Side-chain swaps in a minibinder for a lytic transglycosylase domain-containing protein

The target is a lytic transglycosylase domain-containing protein from Pseudomonadota.

Target sequence: VDSWVARQPPAKQKLVTMLRHAAKHHKVDARLVLAIAIAESNLNSRAVSPKNAQGLMQLIPETQQRFGVTRPFDPAQNIKGGVSYLKWLDRRFDGDWILISAAYNAGEKAVERYGGIPPYDETQEYVKRVLYFAGHKQP

Starting binder sequence: MSSEELREFFRLWSRAYRKYRLKLSSEDLSPEEREELRRLYREAKGYIQASLFGEISREEAKRAIRRLIGSVKNPKLRRKLRQIFRIFLGE

Computed backbone of the complex, before any changes:
Amino acid sequence: VDSWVARQPPAKQKLVTMLRHAAKHHKVDARLVLAIAIAESNLNSRAVSPKNAQGLMQLIPETQQRFGVTRPFDPAQNIKGGVSYLKWLDRRFDGDWILISAAYNAGEKAVERYGGIPPYDETQEYVKRVLYFAGHKQP
Amino acid sequence: MSSEELREFFRLWSRAYRKYRLKLSSEDLSPEEREELRRLYREAKGYIQASLFGEISREEAKRAIRRLIGSVKNPKLRRKLRQIFRIFLGE
């Protein structure tokens, strides 16, 4: 992903820097944080989905309220909220990036209900995209 | 990888995770054994993940996991790992 980042416009490179700082602060692997932000919005801080997910890390209103996000289109607030949620998921799922990604997309309650990755085509394709952007680990 | 293959792979991943959670919370593990089980589980999942992206075949991942399990000296941990990955290994 690093060569991809180097090719981005300066505005997106600034967002990557913010994402990496937040990842370090919350002790979440920056590759995962960046992969999720790319998969969610392609680093578009103004993105809005049909389900009203908002901003750089596509926070729905419930998640915004949970993590104290009052200005979801402010990249700093959005990143803080999204990475805080990722940290919570990281603890919940023991660093399992596949389950963390599934929970970020479908909600951790769905992952808990199914005892794993829900049988949703959208969620499974999302997990594949996140792992692609994260450059899945080599031994 | 087709949608059907991906769905099957994630089903196997989920089953392994559910078994892992049960084994990890077992009352018969010391704190040190629990940490070791986490490390071993992560290594085994790493092989499965590598096969998802075609870096190794599914069969190569299975062989790597079997070798990992066979290398575990603690028989309690070896048994739990085999149980965690039983369905993935086809056993």

All structures and binding effects here come from computation, not from measurement.

Would the Tyr17Phe + Glu55Ile variant hurt the binder's grip on the target? Yes, predicted binding is far weaker. In the starting binder, Tyr17 on helix 1 rests against the target's Phe93 and Leu99, while Glu55, in a loop, hydrogen-bonds to target His136. The variant cannot be placed reliably on the target, so its contacts are unknown and neither swap can be singled out. The starting design remains the baseline, the best design so far, on which each variant is built and judged.

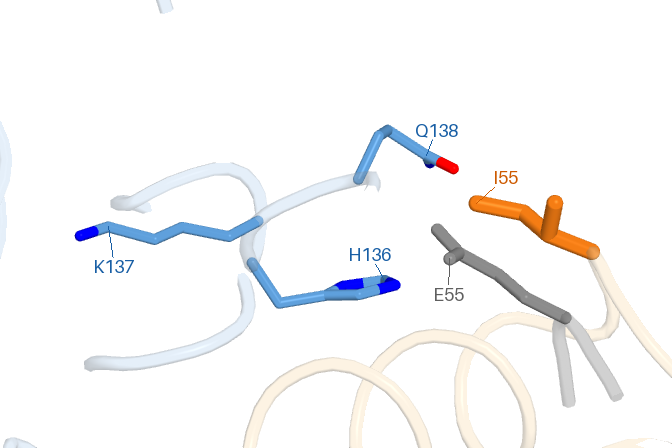
Glu55Ile near target His136, Lys137 and Gln138, with the variant overlaid on the earlier pose, the old side chain gray, the new one orange and target residues blue. Each close-up shows one of several predicted models, with close polar atoms joined by dashes; the description keeps to bonds found in a majority of the models.

Weaker or stronger: the binder with Gln49Asn + Leu52Tyr? Neither, by prediction. On helix 2, the shorter Asn49 gives up target His136 and only grazes Trp97 and Leu131. The larger Tyr52 settles against target Leu131, which leucine hardly reaches, and binder Phe9 meets target Ile98. Gains and losses may cancel, and the baseline stays.

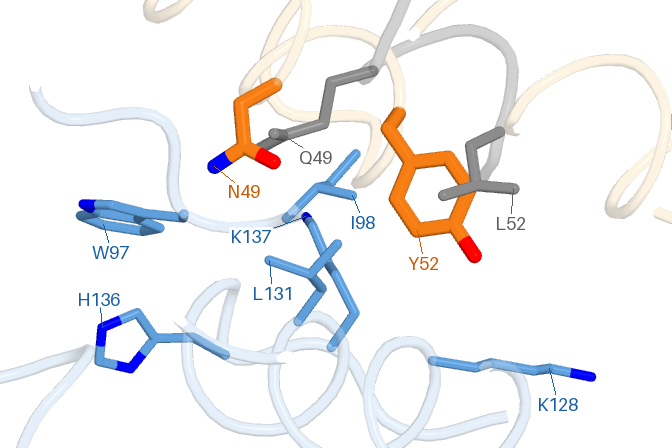
Gln49Asn + Leu52Tyr beside target Trp97, Ile98, Leu131 and His136.

Up, down or flat: how does Phe10Val + Arg18Met affect binding? Predicted binding goes sharply down, and both swaps are dropped. Phe10 on helix 1 covers the target's Ile98, Ile117, Gln124 and Val127, whereas the small valine reaches only Ile117. Met18 stays against target Gly115 but lacks arginine's hydrogen bond to its backbone. Either the thinner hydrophobic cover or the missing bond could be responsible.

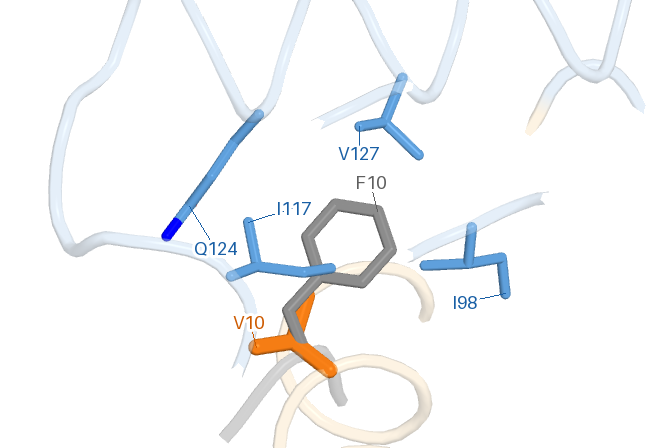
Phe10Val facing target Ile98, Ile117, Gln124 and Val127.

If we introduce Trp13Tyr, should we expect the binder to improve? Yes, improvement is expected. Both rings at this helix 1 position hydrogen-bond to target Asp96 and lie against Asp96, Ile98 and Ile117. The gains come elsewhere, as binder Leu6, Gln49 and Phe53 pick up target Glu125, Ile98 and Lys128, respectively. The smaller ring may let both helices seat better while preserving the polar contact. Tyr13 joins the baseline.

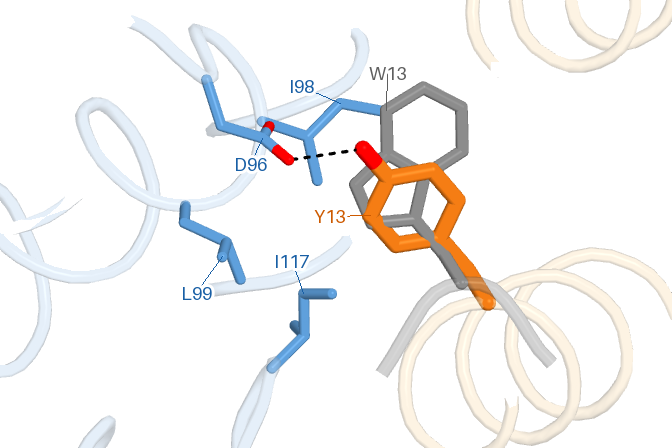
Trp13Tyr among target Asp96, Ile98, Leu99 and Ile117.

What verdict would you give Arg21Ala for binding the target? Neutral; computed binding is flat. Arg21 on helix 1 sits near another positive charge, the target's Arg92, and alanine makes no lasting contact. Relieving that repulsion seems to be worth little, perhaps because water already screens the charges. The baseline keeps Arg21.

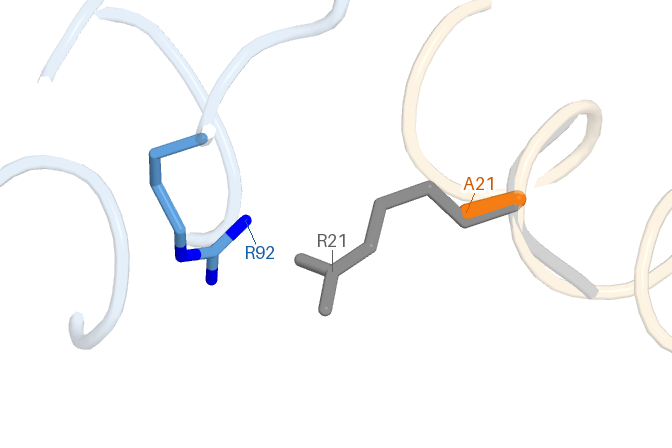
Arg21Ala opposite target Arg92.

Would Tyr17Phe on its own loosen the binder's grip? Yes, it is predicted to weaken binding, so Tyr17 stays. Either ring lies against the target's Leu99 and Gly115, and the variant even adds a salt bridge from binder Arg21 to target Glu112. The swap removes only a hydroxyl with no evident hydrogen-bond partner on the target, so the contacts leave the decline unexplained.

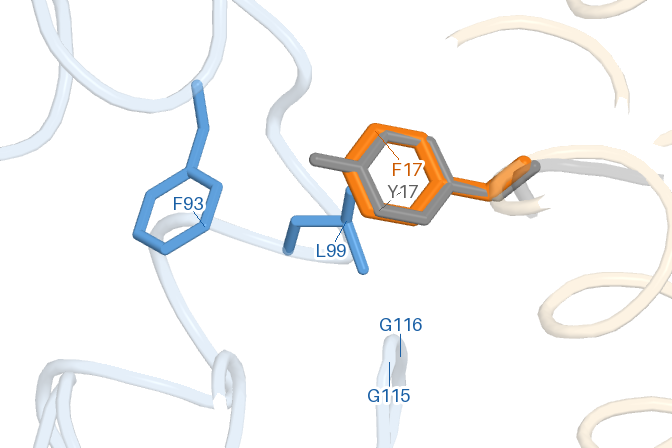
Tyr17Phe beside target Phe93, Leu99, Gly115 and Gly116.

Is the binder weaker or stronger with Arg7His? Weaker, according to the prediction. Arg7 on helix 1 forms a salt bridge with target Asp121. Histidine, shorter and mostly uncharged, offers that aspartate a hydrogen bond and leans on target Gln124. In this baseline the exchange appears to be a poor one, and Arg7 is retained.

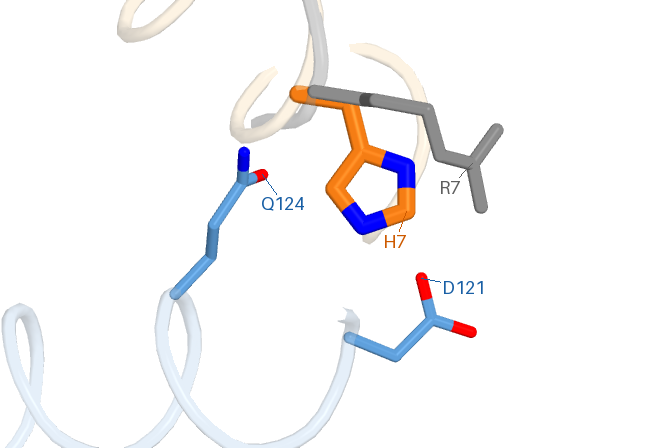
Arg7His with target Asp121 and Gln124.

Does Ser14Thr send binding up, down or leave it flat? Modelled binding is flat. Both small hydroxyl-bearing residues fit between helix 1 and target Gly116 and hydrogen-bond to the backbone of target Ile117, which probably makes them interchangeable. Binder Arg18 stops resting on target Gly115, at no apparent net cost. Ser14 remains in the baseline.

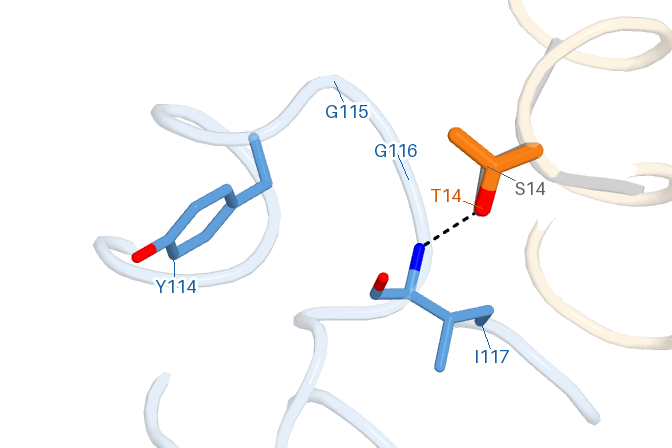
Ser14Thr alongside target Tyr114, Gly115, Gly116 and Ile117.

Should we expect Arg18His to improve the binder? No, expect a decline. In the baseline, Arg18 extends from helix 1 to hydrogen-bond with the backbone of target Tyr114 and lie along Gly115. Histidine only brushes that glycine, and binder Phe10 loses target Ile98 as well. Arginine's reach likely matters here, and the swap is set aside.

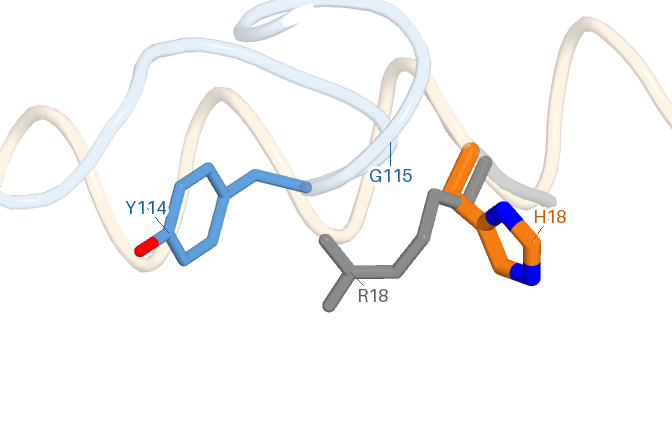
Arg18His next to target Tyr114 and Gly115.

What is your verdict on Arg7Met + Leu52Arg? Strongly unfavourable; predicted binding falls a long way. Met7 cannot form the salt bridge to target Asp121 and scarcely meets Gln124, while position 52 trades a glancing contact with target Leu131 for one with the positive Lys128. Binder Leu6, Tyr13 and Phe53 also lose some packing. Removing an attraction and bringing like charges together may both contribute. The baseline is unchanged.

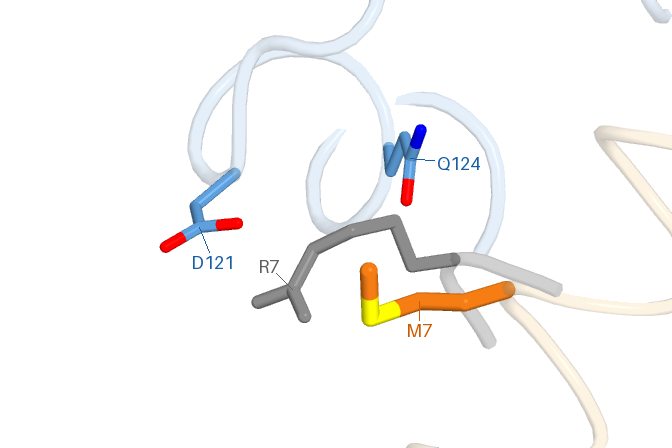
Arg7Met near target Asp121 and Gln124.

Would Lys45Arg hurt the binder's hold on the target? No, it is predicted to improve it. Lys45 on helix 2 forms a salt bridge with target Asp96. Arginine preserves the bridge, presses against the same aspartate and adds a hydrogen bond to the backbone of target Asp94. Binder Arg42 also takes over from Arg38 as the salt-bridge partner of Asp94. The broad guanidinium group probably helps by engaging side chain and backbone at once. Arg45 enters the baseline.

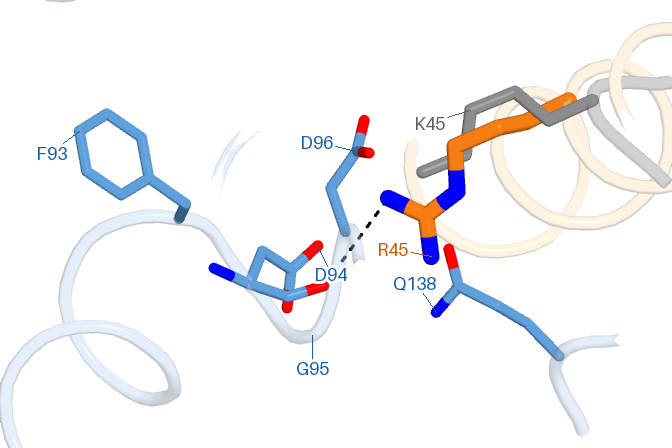
Lys45Arg by target Phe93, Asp94, Gly95 and Asp96.

Weaker or stronger: the binder with Tyr13Arg? Computed binding is weaker, and Tyr13 stays. Arginine turns the hydrogen bond to target Asp96 into a salt bridge and still touches Ile98 and Ile117. However, binder Arg45 loses its bond to the backbone of target Asp94, and binder Gln49 shifts from target Ile98 to Leu131. An aromatic ring may suit the isoleucines better, and another positive charge at Asp96 may disturb Arg45.

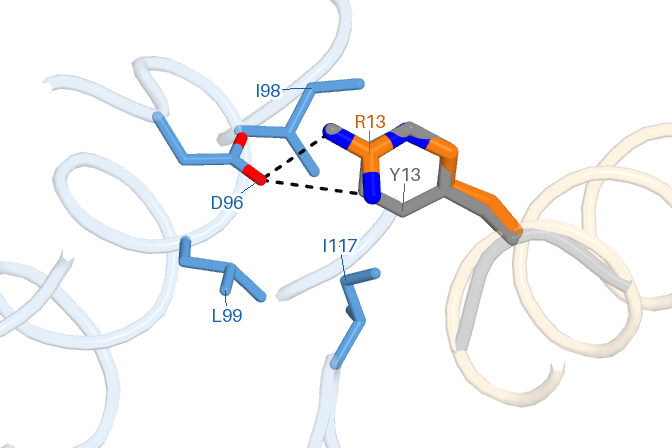
Tyr13Arg among target Asp96, Ile98, Leu99 and Ile117.

Up, down or flat: what does Leu6Tyr + Phe10Leu do to binding? Up, in the prediction, and both helix 1 swaps pass into the baseline. Tyr6 keeps leucine's contacts with target Gln124 and Lys128, lets go of Glu125 and adds a hydrogen bond to the Gln124 backbone. Leu10 holds target Ile117 and Gln124 but no longer reaches Ile98 or Val127. The binder also loses Arg7's salt bridge and Phe53's contacts with target Lys128 and Tyr132. The new bond may help, but the contacts explain the gain poorly, and neither swap can be credited alone.

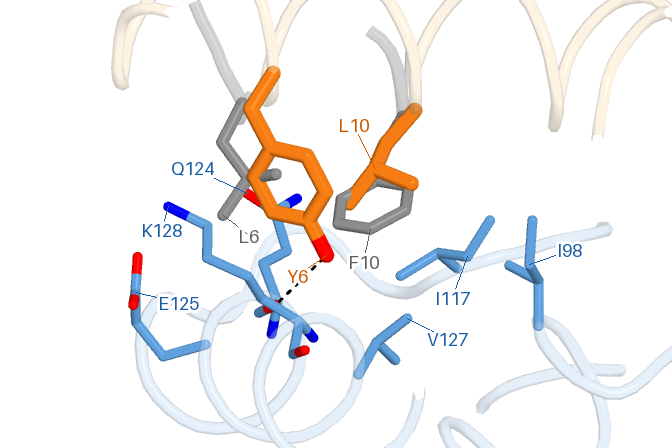
Leu6Tyr + Phe10Leu facing target Ile98, Ile117, Gln124, Glu125, Val127 and Lys128.

If we introduce Glu55Ser, should the binder improve? No, expect no meaningful change. In this baseline, the loop residue has no persistent contact with the target as either glutamate or serine, so its charge and length seem to matter little. Glu55 is left in place.

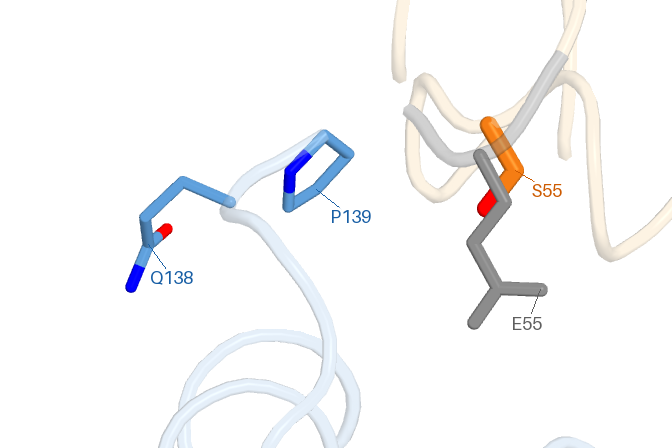
Glu55Ser with target Gln138 and Pro139.

How would you judge Arg7Lys for binding the target? Neutral; predicted binding stays level. Arg7 now only skims target Gln124, and lysine restores the salt bridge to target Asp121. That bridge apparently adds little in the present baseline, a reminder that a contact's value can depend on its neighbours. The swap is not carried forward.

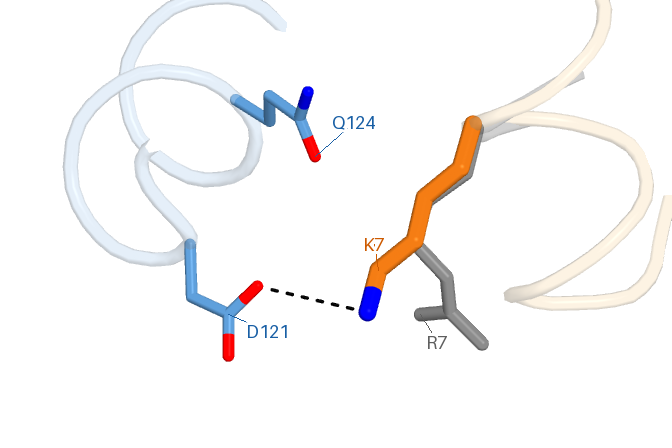
Arg7Lys beside target Asp121 and Gln124.

Would Arg45Gln hurt the binder's grip? Yes, modelled binding is much weaker. The shorter, neutral glutamine hardly reaches target Asp96, giving up both the salt bridge there and the bond to the Asp94 backbone. Binder Arg42 also loses its bridge to target Asp94, and binder Ser14 its packing against target Gly116. A new hydrogen bond from binder Tyr20 to Asp94 seems small compensation for the charged network. The baseline keeps Arg45.

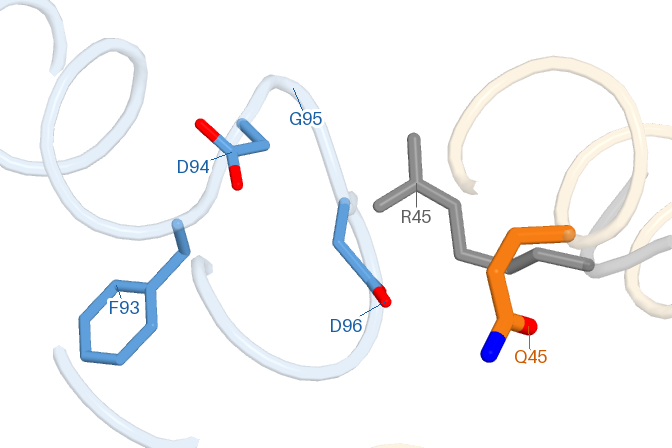
Arg45Gln by target Phe93, Asp94, Gly95 and Asp96.

Is the binder weaker or stronger with Arg42His? It is expected to be weaker. Histidine at this helix 2 position still touches target Asp94 but forms no salt bridge. Binder Arg38 resumes that role, yet Arg45 and Gln49 lose their hydrogen bonds to the target's Asp94 backbone and Asp96, respectively. Arg42 may therefore help position its neighbours, and it stays.

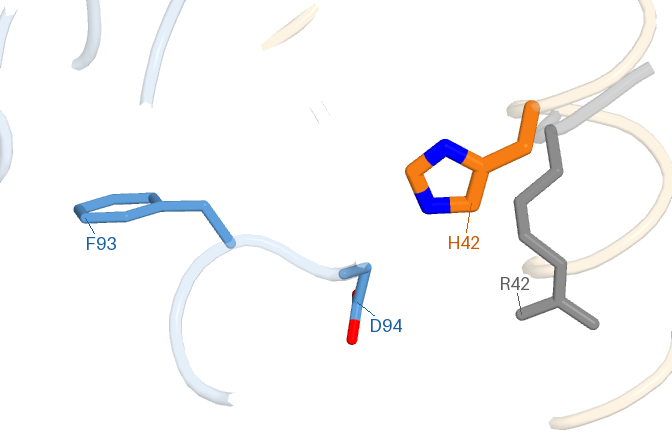
Arg42His next to target Phe93 and Asp94.

Up, down or flat: how does Tyr6Phe + Tyr17Trp affect binding? Flat, as computed. Without the hydroxyl, Phe6 loses the bond to the backbone of target Gln124 and keeps only Lys128. The larger Trp17 retains target Leu99 and Gly115 and spreads onto Phe93, Val111 and Gly116. A gain at one site may offset a loss at the other, though this pair cannot show that. Neither swap is adopted.

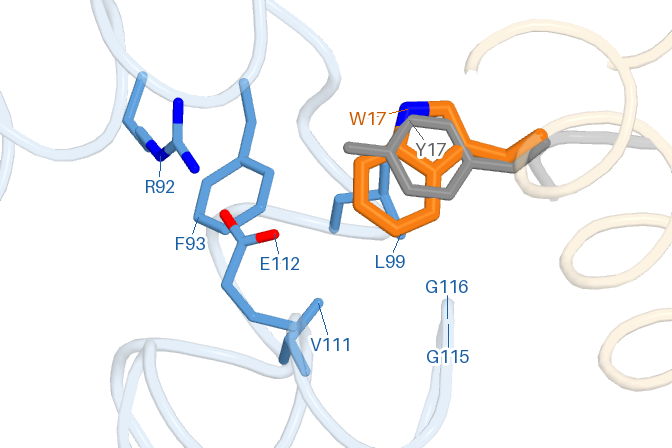
Tyr17Trp among target Phe93, Leu99, Val111, Gly115 and Gly116.

If we introduce Tyr6Phe + Ser14Gln, should we expect an improvement? No, a decline is predicted. Phe6 again lacks the backbone bond, this time lying against target Val127, Lys128 and Leu131. Gln14 preserves serine's contacts and adds packing against target Ile117, but binder Arg18 slips off target Gly115 and binder Gln49 loses its bond to target Asp96. Despite new contacts near the binder's N-terminus, the missing hydroxyl, the bulkier Gln14 or both may worsen the fit. The baseline stands.

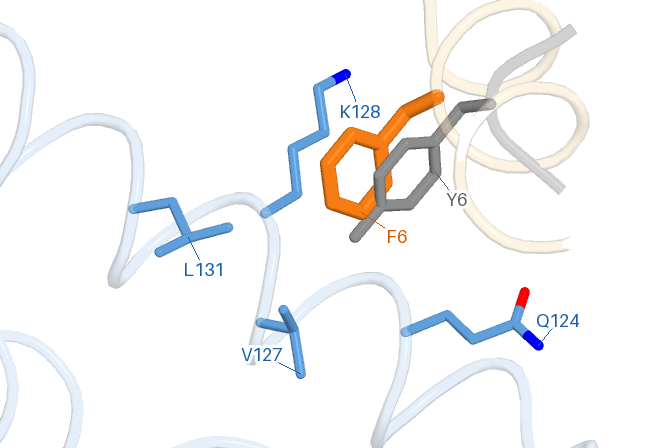
Tyr6Phe facing target Gln124, Val127, Lys128 and Leu131.

The best design overall carries Leu6Tyr + Phe10Leu + Trp13Tyr + Lys45Arg, and its predicted binding is far better than that of the starting design.

Final binder sequence: MSSEEYREFLRLYSRAYRKYRLKLSSEDLSPEEREELRRLYREARGYIQASLFGEISREEAKRAIRRLIGSVKNPKLRRKLRQIFRIFLGE

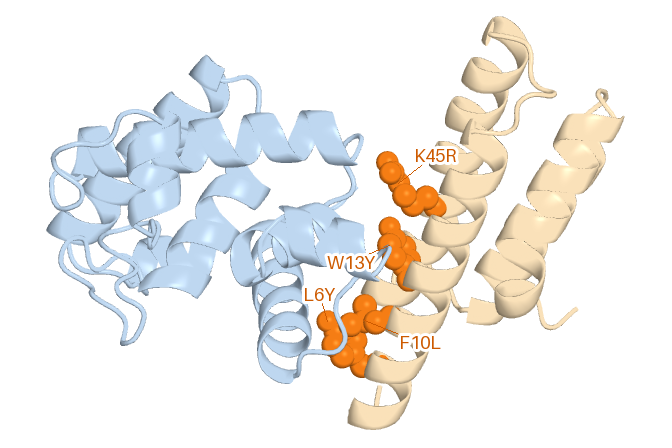
The whole final complex, with the target pale blue, the binder pale orange and side chains that differ from the start as orange spheres.

The predictions favor a binder that meets the target's acidic Asp94 and Asp96 loop with long, positive side chains from helix 2. Arginine is preferred to lysine and especially glutamine at binder position 45, and to histidine at 42. At binder position 13, where target Asp96 adjoins the hydrophobic Ile98, they favor tyrosine's compact ring and hydroxyl over tryptophan or arginine.

Along helix 1, they favor hydrogen bonds to the target's backbone: a small serine or threonine at 14 for target Ile117, a long arginine at 18 for target Tyr114, and tyrosine at 6, paired with hydrophobic leucine at 10, for target Gln124. Binder position 17 suits tyrosine, with tryptophan tolerated alongside Phe6, while binder Gln49 and Phe53 cover target Ile98 and Leu131. Swaps at binder positions 21 and 55 make little difference when tried alone.

The binder swaps to avoid, by prediction, are histidine in place of arginine at 7, 18 or 42, arginine at 13, phenylalanine at 17 and the pair Tyr6Phe + Ser14Gln. The largest expected losses come from Arg45Gln and from the pairs Tyr17Phe + Glu55Ile, Phe10Val + Arg18Met and Arg7Met + Leu52Arg.